The surface this minibinder covers on its target, an ArpU family transcriptional regulator from Lactobacillus mulieris, is built from helices and a loop near the C-terminus. It combines a patch of aromatic and aliphatic side chains with polar amides and several lysines and arginines. The binder, 66 residues long, lays two helices against it. Every complex described here is a computed model, and every outcome is a prediction drawn from such models rather than a measurement.

Target sequence: MLNKVQTVANTKYFIKKILPSIAWRSGVGTLDQLALPKLNLLRFKDYERIDKCQRIIIAVNCTLNGLTNKPKKPYKTILVNTCLNGLSETESAQKVGYSSSRHRELKKEALIEFATLFKANQEKEGIKPVIDLTCIQIKEKD

Starting binder sequence: NKIEEIEKGFSQFLQIFLFLLQDHIELIEKLSKSGSEKEREIAKEGKEELENMIKQMYRDYLKELE

In silico complex, binder last:
Amino acid sequence: MLNKVQTVANTKYFIKKILPSIAWRSGVGTLDQLALPKLNLLRFKDYERIDKCQRIIIAVNCTLNGLTNKPKKPYKTILVNTCLNGLSETESAQKVGYSSSRHRELKKEALIEFATLFKANQEKEGIKPVIDLTCIQIKEKD
Amino acid sequence: NKIEEIEKGFSQFLQIFLFLLQDHIELIEKLSKSGSEKEREIAKEGKEELENMIKQMYRDYLKELE
Repeated sequence: MLNKVQTVANTKYFIKKILPSIAWRSGVGTLDQLALPKLNLLRFKDYERIDKCQRIIIAVNCTLNGLTNKPKKPYKTILVNTCLNGLSETESAQKVGYSSSRHRELKKEALIEFATLFKANQEKEGIKPVIDLTCIQIKEKD
Repeated sequence: NKIEEIEKGFSQFLQIFLFLLQDHIELIEKLSKSGSEKEREIAKEGKEELENMIKQMYRDYLKELE
């Protein structure tokens, strides 16, 4: 069973505190580029540390583009608005047409889907060790 | 348990941070073994700075769990 509270926290922390440093080392100019359909990234495959950062950035791009993004579940738009483009929660809620309360719940869903897709996309890119943002619920005491 | 989940989550972020600063860490280790007292003092200050950064990372992580 997924620990949703911990998974949301891990995903928020990764995007806010870790991802900017990985992006900078990868040669990405601004974070808003991460959600583009085609990532403009000059690969440095012979530079192990840069290449690993670049593979993570590719996995992030694939994850953002694979997110559900339809009127009832505008997950990609919410995460791009609030995590990459710096919109406030209120500004994002207005743009997607939801109350602040509903937007907050949709964002949690989006972060959980991000965590799940990001795990799979890292495996696709051959990233080791995998950055696993999901947290499996620990069984309560017996 | 909750503490174990928190420590597991933070541990992987700490590993990423150390990976990103690997060149800095290697330099600090090299300077710490130098015959020059000046270079050893630079290494000590660098180590203290890294420790303070790690402490701040952990505090920031705990804030996301609130």

Each candidate carries one edit and is compared with the parent, the best design up to that point.

## Candidate 1: Gln12Tyr

Binder Gln12, in the first helix, forms a hydrogen bond to the backbone of target Asp132. With tyrosine in its place, the design is expected to be a much weaker binder, and the parent stands. The model finds no reliable placement for the variant. A rigid ring probably cannot reproduce the bond that the flexible amide makes to the target loop.

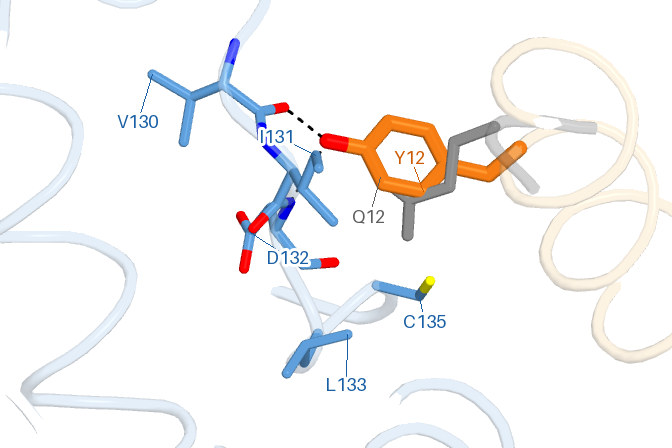
Gln12Tyr beside target Ile131, Asp132 and Leu133, with the old side chain gray, the new one orange and target residues blue. Only one of the repeated predictions is pictured each time, with dashes for its possible hydrogen bonds; the text follows the consensus of the predictions, so the two can differ.

## Candidate 2: Leu20Phe

Phenylalanine replaces binder Leu20, a first-helix residue that rests against target Ile22 and hydrogen-bonds through its backbone to target Arg25. The candidate comes out far behind in the prediction and is dropped. Its bound position is uncertain, but a plausible explanation is that this site suits a branched aliphatic group better than a broad ring.

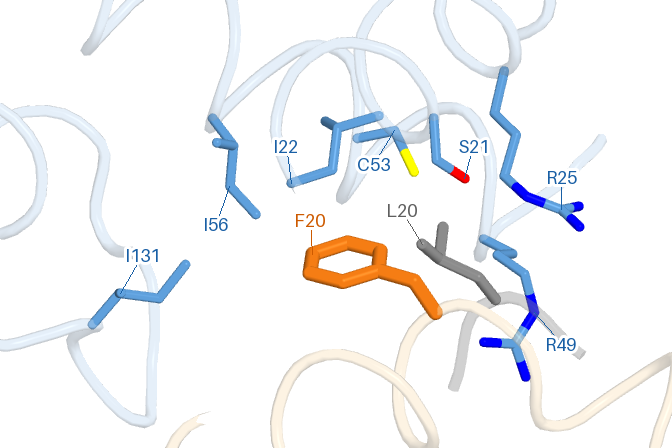
Leu20Phe with target Ser21, Ile22, Arg25 and Cys53.

## Candidate 3: Phe13Leu

Binder Phe13 projects from the first helix among target Asn10, Tyr13, Phe14, Ile18 and Leu133. Exchanging it for leucine is predicted to be strongly deleterious, so phenylalanine stays. No dependable complex emerges. Although leucine is also hydrophobic, it likely fills less of this pocket, and it offers no flat face to the target's aromatic residues.

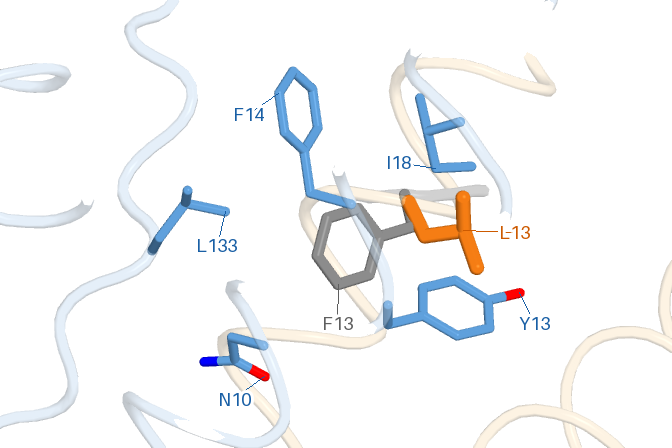
Phe13Leu, laid onto the parent's pose, among target Tyr13, Phe14, Ile18 and Leu133.

## Candidate 4: Phe13Trp

The same binder phenylalanine, lodged between the target's helical residues and its loop residue Leu133, now becomes tryptophan. This edit is expected to hurt badly and is discarded. The variant cannot be positioned with confidence. Aromatic character alone seems insufficient, perhaps because the double ring is too large for the space.

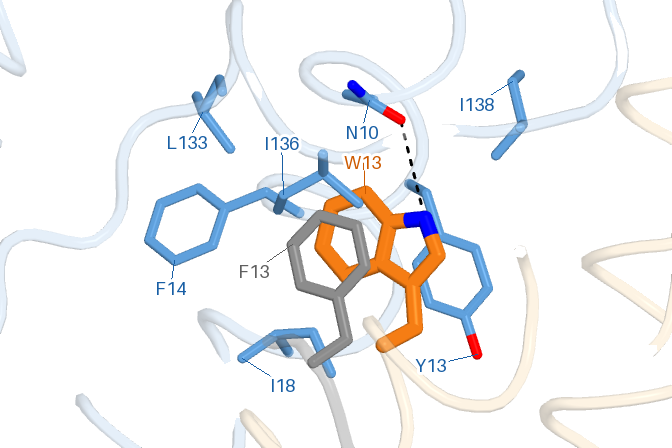
Phe13Trp with target Asn10, Tyr13, Phe14, Ile18 and Leu133.

## Candidate 5: Met57Asp

In the binder's second helix, Met57 makes a backbone hydrogen bond to target Tyr13. Aspartate here leaves the candidate far behind in the prediction, and methionine is retained. The binding geometry is unresolved, and a backbone contact does not explain such dependence on the side chain. One possibility is that a charge is costly in partly buried surroundings.

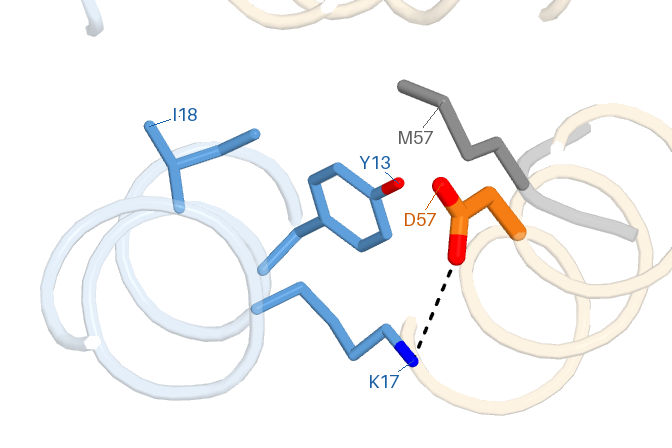
Met57Asp near target Tyr13, Lys17 and Ile18.

## Candidate 6: Glu64Asp

Binder Glu64, near the end of the second helix, touches target Ala9, Lys12 and Tyr13 and forms salt bridges with target Lys12 and Lys16. Shortening it to aspartate is predicted to be highly deleterious, and the parent is kept. No trustworthy arrangement of the chains results. Since the charge is unchanged, the reach of glutamate, or its greater preference for a helix, probably matters.

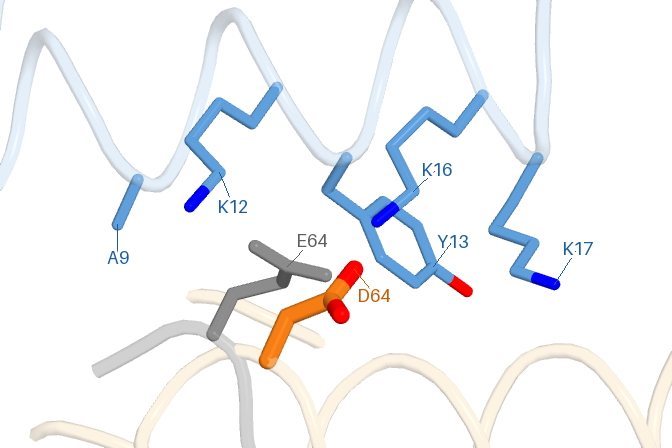
Glu64Asp with target Ala9, Lys12, Tyr13 and Lys16.

## Candidate 7: Leu20Tyr

Binder Leu20, the neighbor of target Ile22 and Arg25, is changed to tyrosine. The result is expected to be a weaker binder and is not carried forward. Tyr20 preserves the contact with target Ile22 and the backbone bond, and also lies against target Arg25, Lys52 and Cys53. Wider contact thus need not mean a better fit. Both aromatic replacements suggest that a ring is awkward here, with tyrosine's hydroxyl perhaps softening the penalty among polar neighbors.

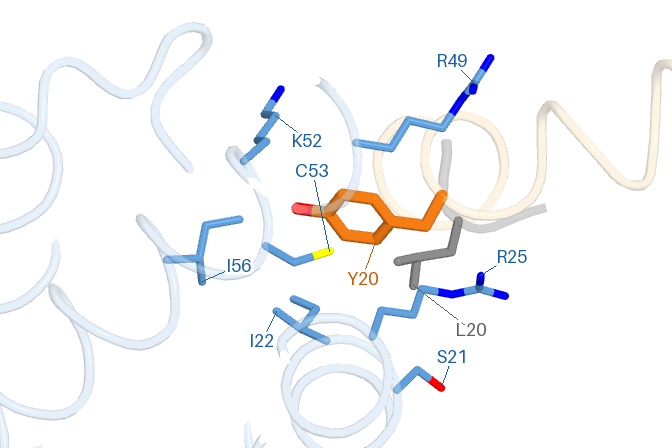
Leu20Tyr with target Ile22, Arg25, Lys52 and Cys53.

## Candidate 8: Glu26Asp

Glu26, in the binder's first helix, has no persistent contact with the target. Its replacement by aspartate is predicted to be neutral, leaving the parent in place. Asp26 finds no steady partner either, which probably explains why shortening this glutamate matters so much less than shortening binder Glu64.

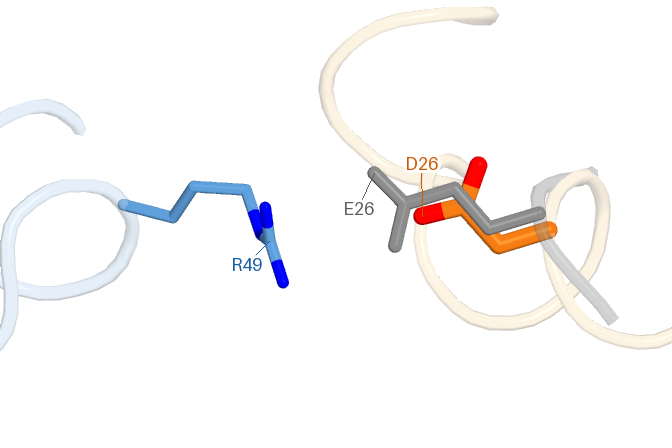
Glu26Asp shown with target Arg49.

## Candidate 9: Phe19Trp

Tryptophan is substituted for binder Phe19, which leans from the first helix onto target Arg49 and Lys52. The candidate comes out about level in the prediction and is not adopted. Trp19 keeps both partners, reaches target Cys53 and adds a backbone-mediated hydrogen bond with target Arg49. The flexible stems of arginine and lysine may accommodate either ring equally well.

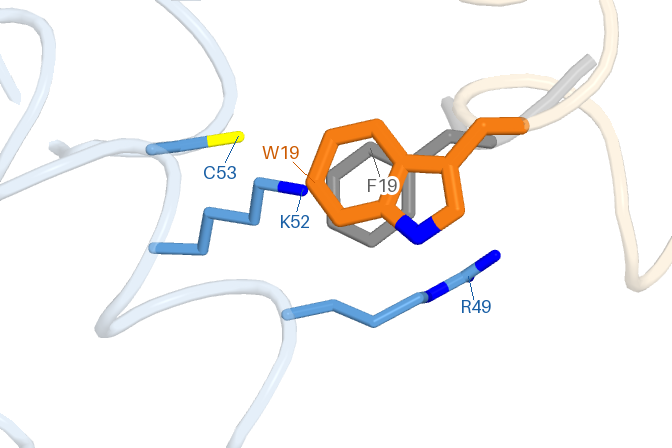
Phe19Trp against target Arg49, Lys52 and Cys53.

## Candidate 10: Gly9Asn

Binder Gly9, a turn before Phe13 in the first helix, makes no lasting target contact. With asparagine there, the design is expected to be a stronger binder, and it becomes the parent.

Asn9 touches target Gln6 and Asn10 and hydrogen-bonds to the latter. Elsewhere, binder Tyr61 gains packing against target Asn10, while binder Gln22 loses its contact with target Arg49. The benefit likely comes from filling a vacant spot with an amide that complements the target's own amides. Replacing glycine may also steady the helix.

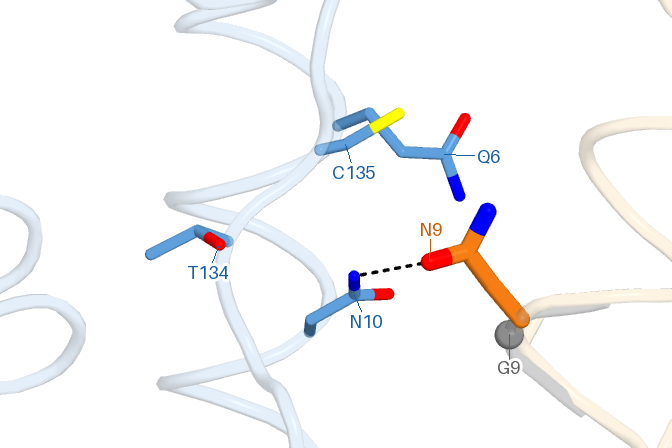
Gly9Asn with target Gln6, Asn10, Thr134 and Cys135.

## Candidate 11: Tyr61Ala

In the new parent, Tyr61 of the second helix hydrogen-bonds to target Gln6 and Asn10 and sits against target Asn10 and Tyr13. Trimming it to alanine is expected to hurt severely, so tyrosine remains. The model settles on no convincing complex. A methyl group can supply neither the hydroxyl's bonds nor the ring's surface, and either loss could be responsible.

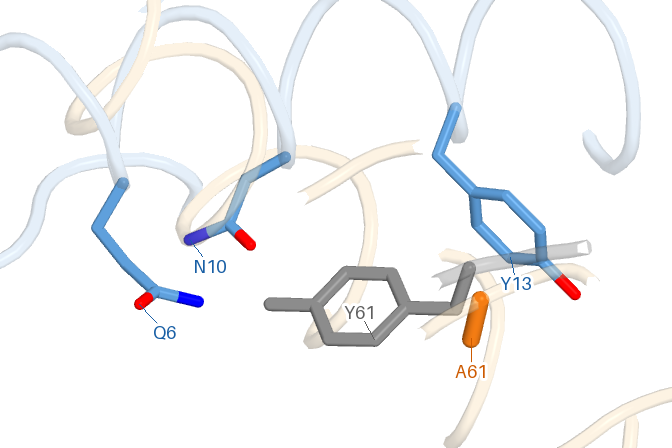
Tyr61Ala, laid onto the parent's pose, with target Gln6, Asn10 and Tyr13.

## Candidate 12: Phe17Met

Binder Phe17, in the first helix, has no consistent target partner and is changed to methionine. This candidate comes out ahead in the prediction and takes over as parent, carrying Gly9Asn/Phe17Met.

Met17 rests against target Ile18 and Ser21, and binder Gln22 regains its contact with target Arg49. The flexible, unbranched side chain can presumably bend toward an edge of the hydrophobic patch that the rigid ring does not engage.

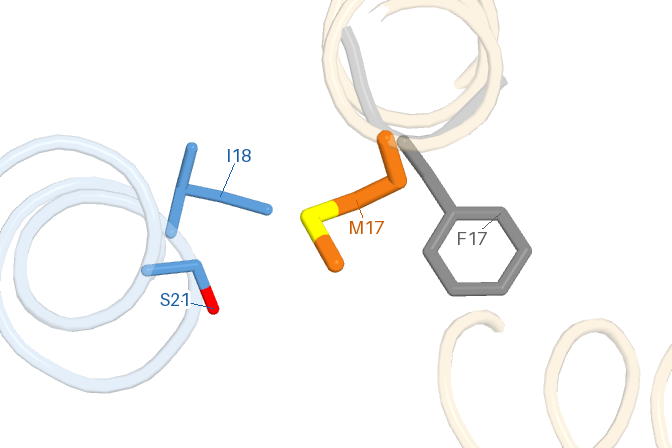
Phe17Met beside target Ile18 and Ser21.

## Candidate 13: Phe19Trp

Phe19Trp is now tested in the doubly edited parent, where binder Phe19 still lies on target Arg49 and Lys52. The edit is predicted to be neutral, and phenylalanine is kept. Trp19 adds target Cys53 to those partners, and binder Gln12 gains packing with target Ile131 and Asp132. However, binder Ile16 loses touch with target Ile18 and Ile22, as does binder Gln22 with target Arg49. The gains and losses may roughly cancel.

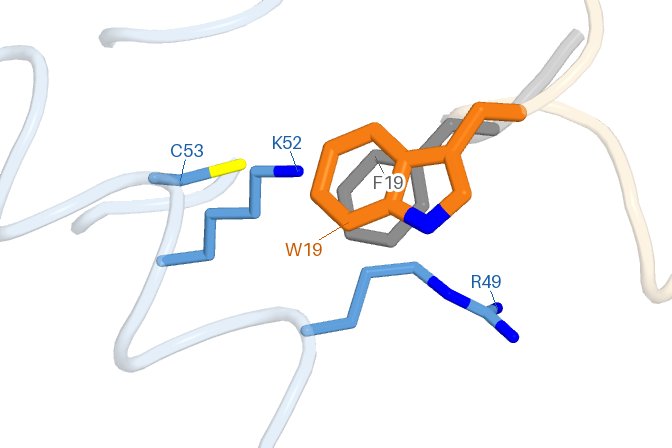
Phe19Trp with target Arg49, Lys52 and Cys53.

## Candidate 14: Asp23Pro

Proline replaces binder Asp23, a first-helix residue that forms a salt bridge with target Arg49 in this parent. The two designs come out about even in the prediction, so aspartate stays. Pro23 nestles against target Arg49, and binder Phe19 picks up target Glu48. Binder Ile16 parts from target Ile18 and Ile22, and binder Leu20 from target Ser21. The salt bridge appears replaceable, though the contacts do not explain why the helix tolerates proline.

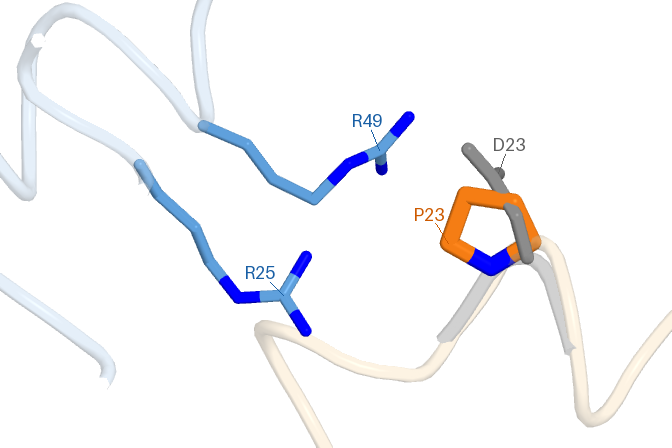
Asp23Pro near target Arg25 and Arg49.

## Candidate 15: Leu65Val

Binder Leu65, at the end of the second helix, covers target Gln6 and Ala9. The valine variant is expected to be a far weaker binder and is set aside. Its placement on the target is unreliable. Valine is shorter and branches next to the backbone, so it may fail to reach the target or may loosen the end of the helix.

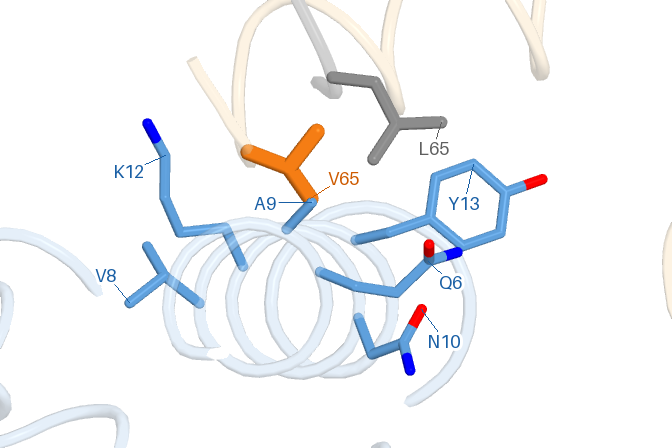
Leu65Val, laid onto the parent's pose, with target Gln6, Ala9 and their neighbors.

## Candidate 16: Phe13Ser

Serine takes the place of binder Phe13, still surrounded by target Asn10, Tyr13, Phe14, Ile18 and Leu133. The edit is predicted to be strongly deleterious, and the parent is unchanged. No credible bound geometry is found. A small polar group would leave the largely nonpolar pocket empty. Together with leucine and tryptophan, it points to a site selective for both size and shape.

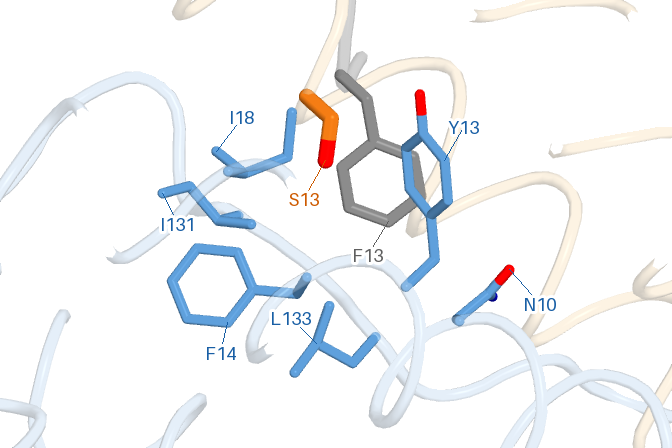
Phe13Ser, laid onto the parent's pose, among target Tyr13, Phe14, Ile18 and Leu133.

## The resulting design

The best design is candidate 12, Gly9Asn/Phe17Met. It comes out far ahead of the starting binder in the prediction, and its interface is modeled with confidence.

Final binder sequence: NKIEEIEKNFSQFLQIMLFLLQDHIELIEKLSKSGSEKEREIAKEGKEELENMIKQMYRDYLKELE

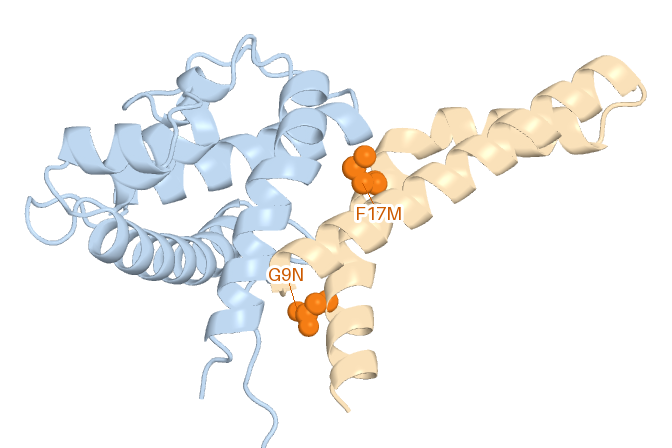
The whole final complex, with the target pale blue, the binder pale orange and the side chains of Gly9Asn/Phe17Met as orange spheres.

The predictions favor a binder that fills the target's hydrophobic patch with phenylalanine at position 13 and lines it with nonaromatic, nonpolar side chains: methionine at 17, leucine at 20 and the untested isoleucine at 16. Around this center they favor hydrogen bonding, with binder Asn9 and Tyr61 engaging target Gln6 and Asn10, and binder Gln12 meeting the backbone of the target loop. The second helix fares best with methionine at 57, glutamate at 64 and leucine at 65.

The edits to avoid, by these predictions, are resizing binder Phe13, placing rings at 12 or 20, introducing aspartate at 57 and shortening the side chains at 61, 64 or 65, even when charge or hydrophobicity is conserved. Binder positions 19, 23 and 26 tolerate the replacements tried. Both predicted gains arise where a residue without steady target contact gives way to one that matches the neighboring surface.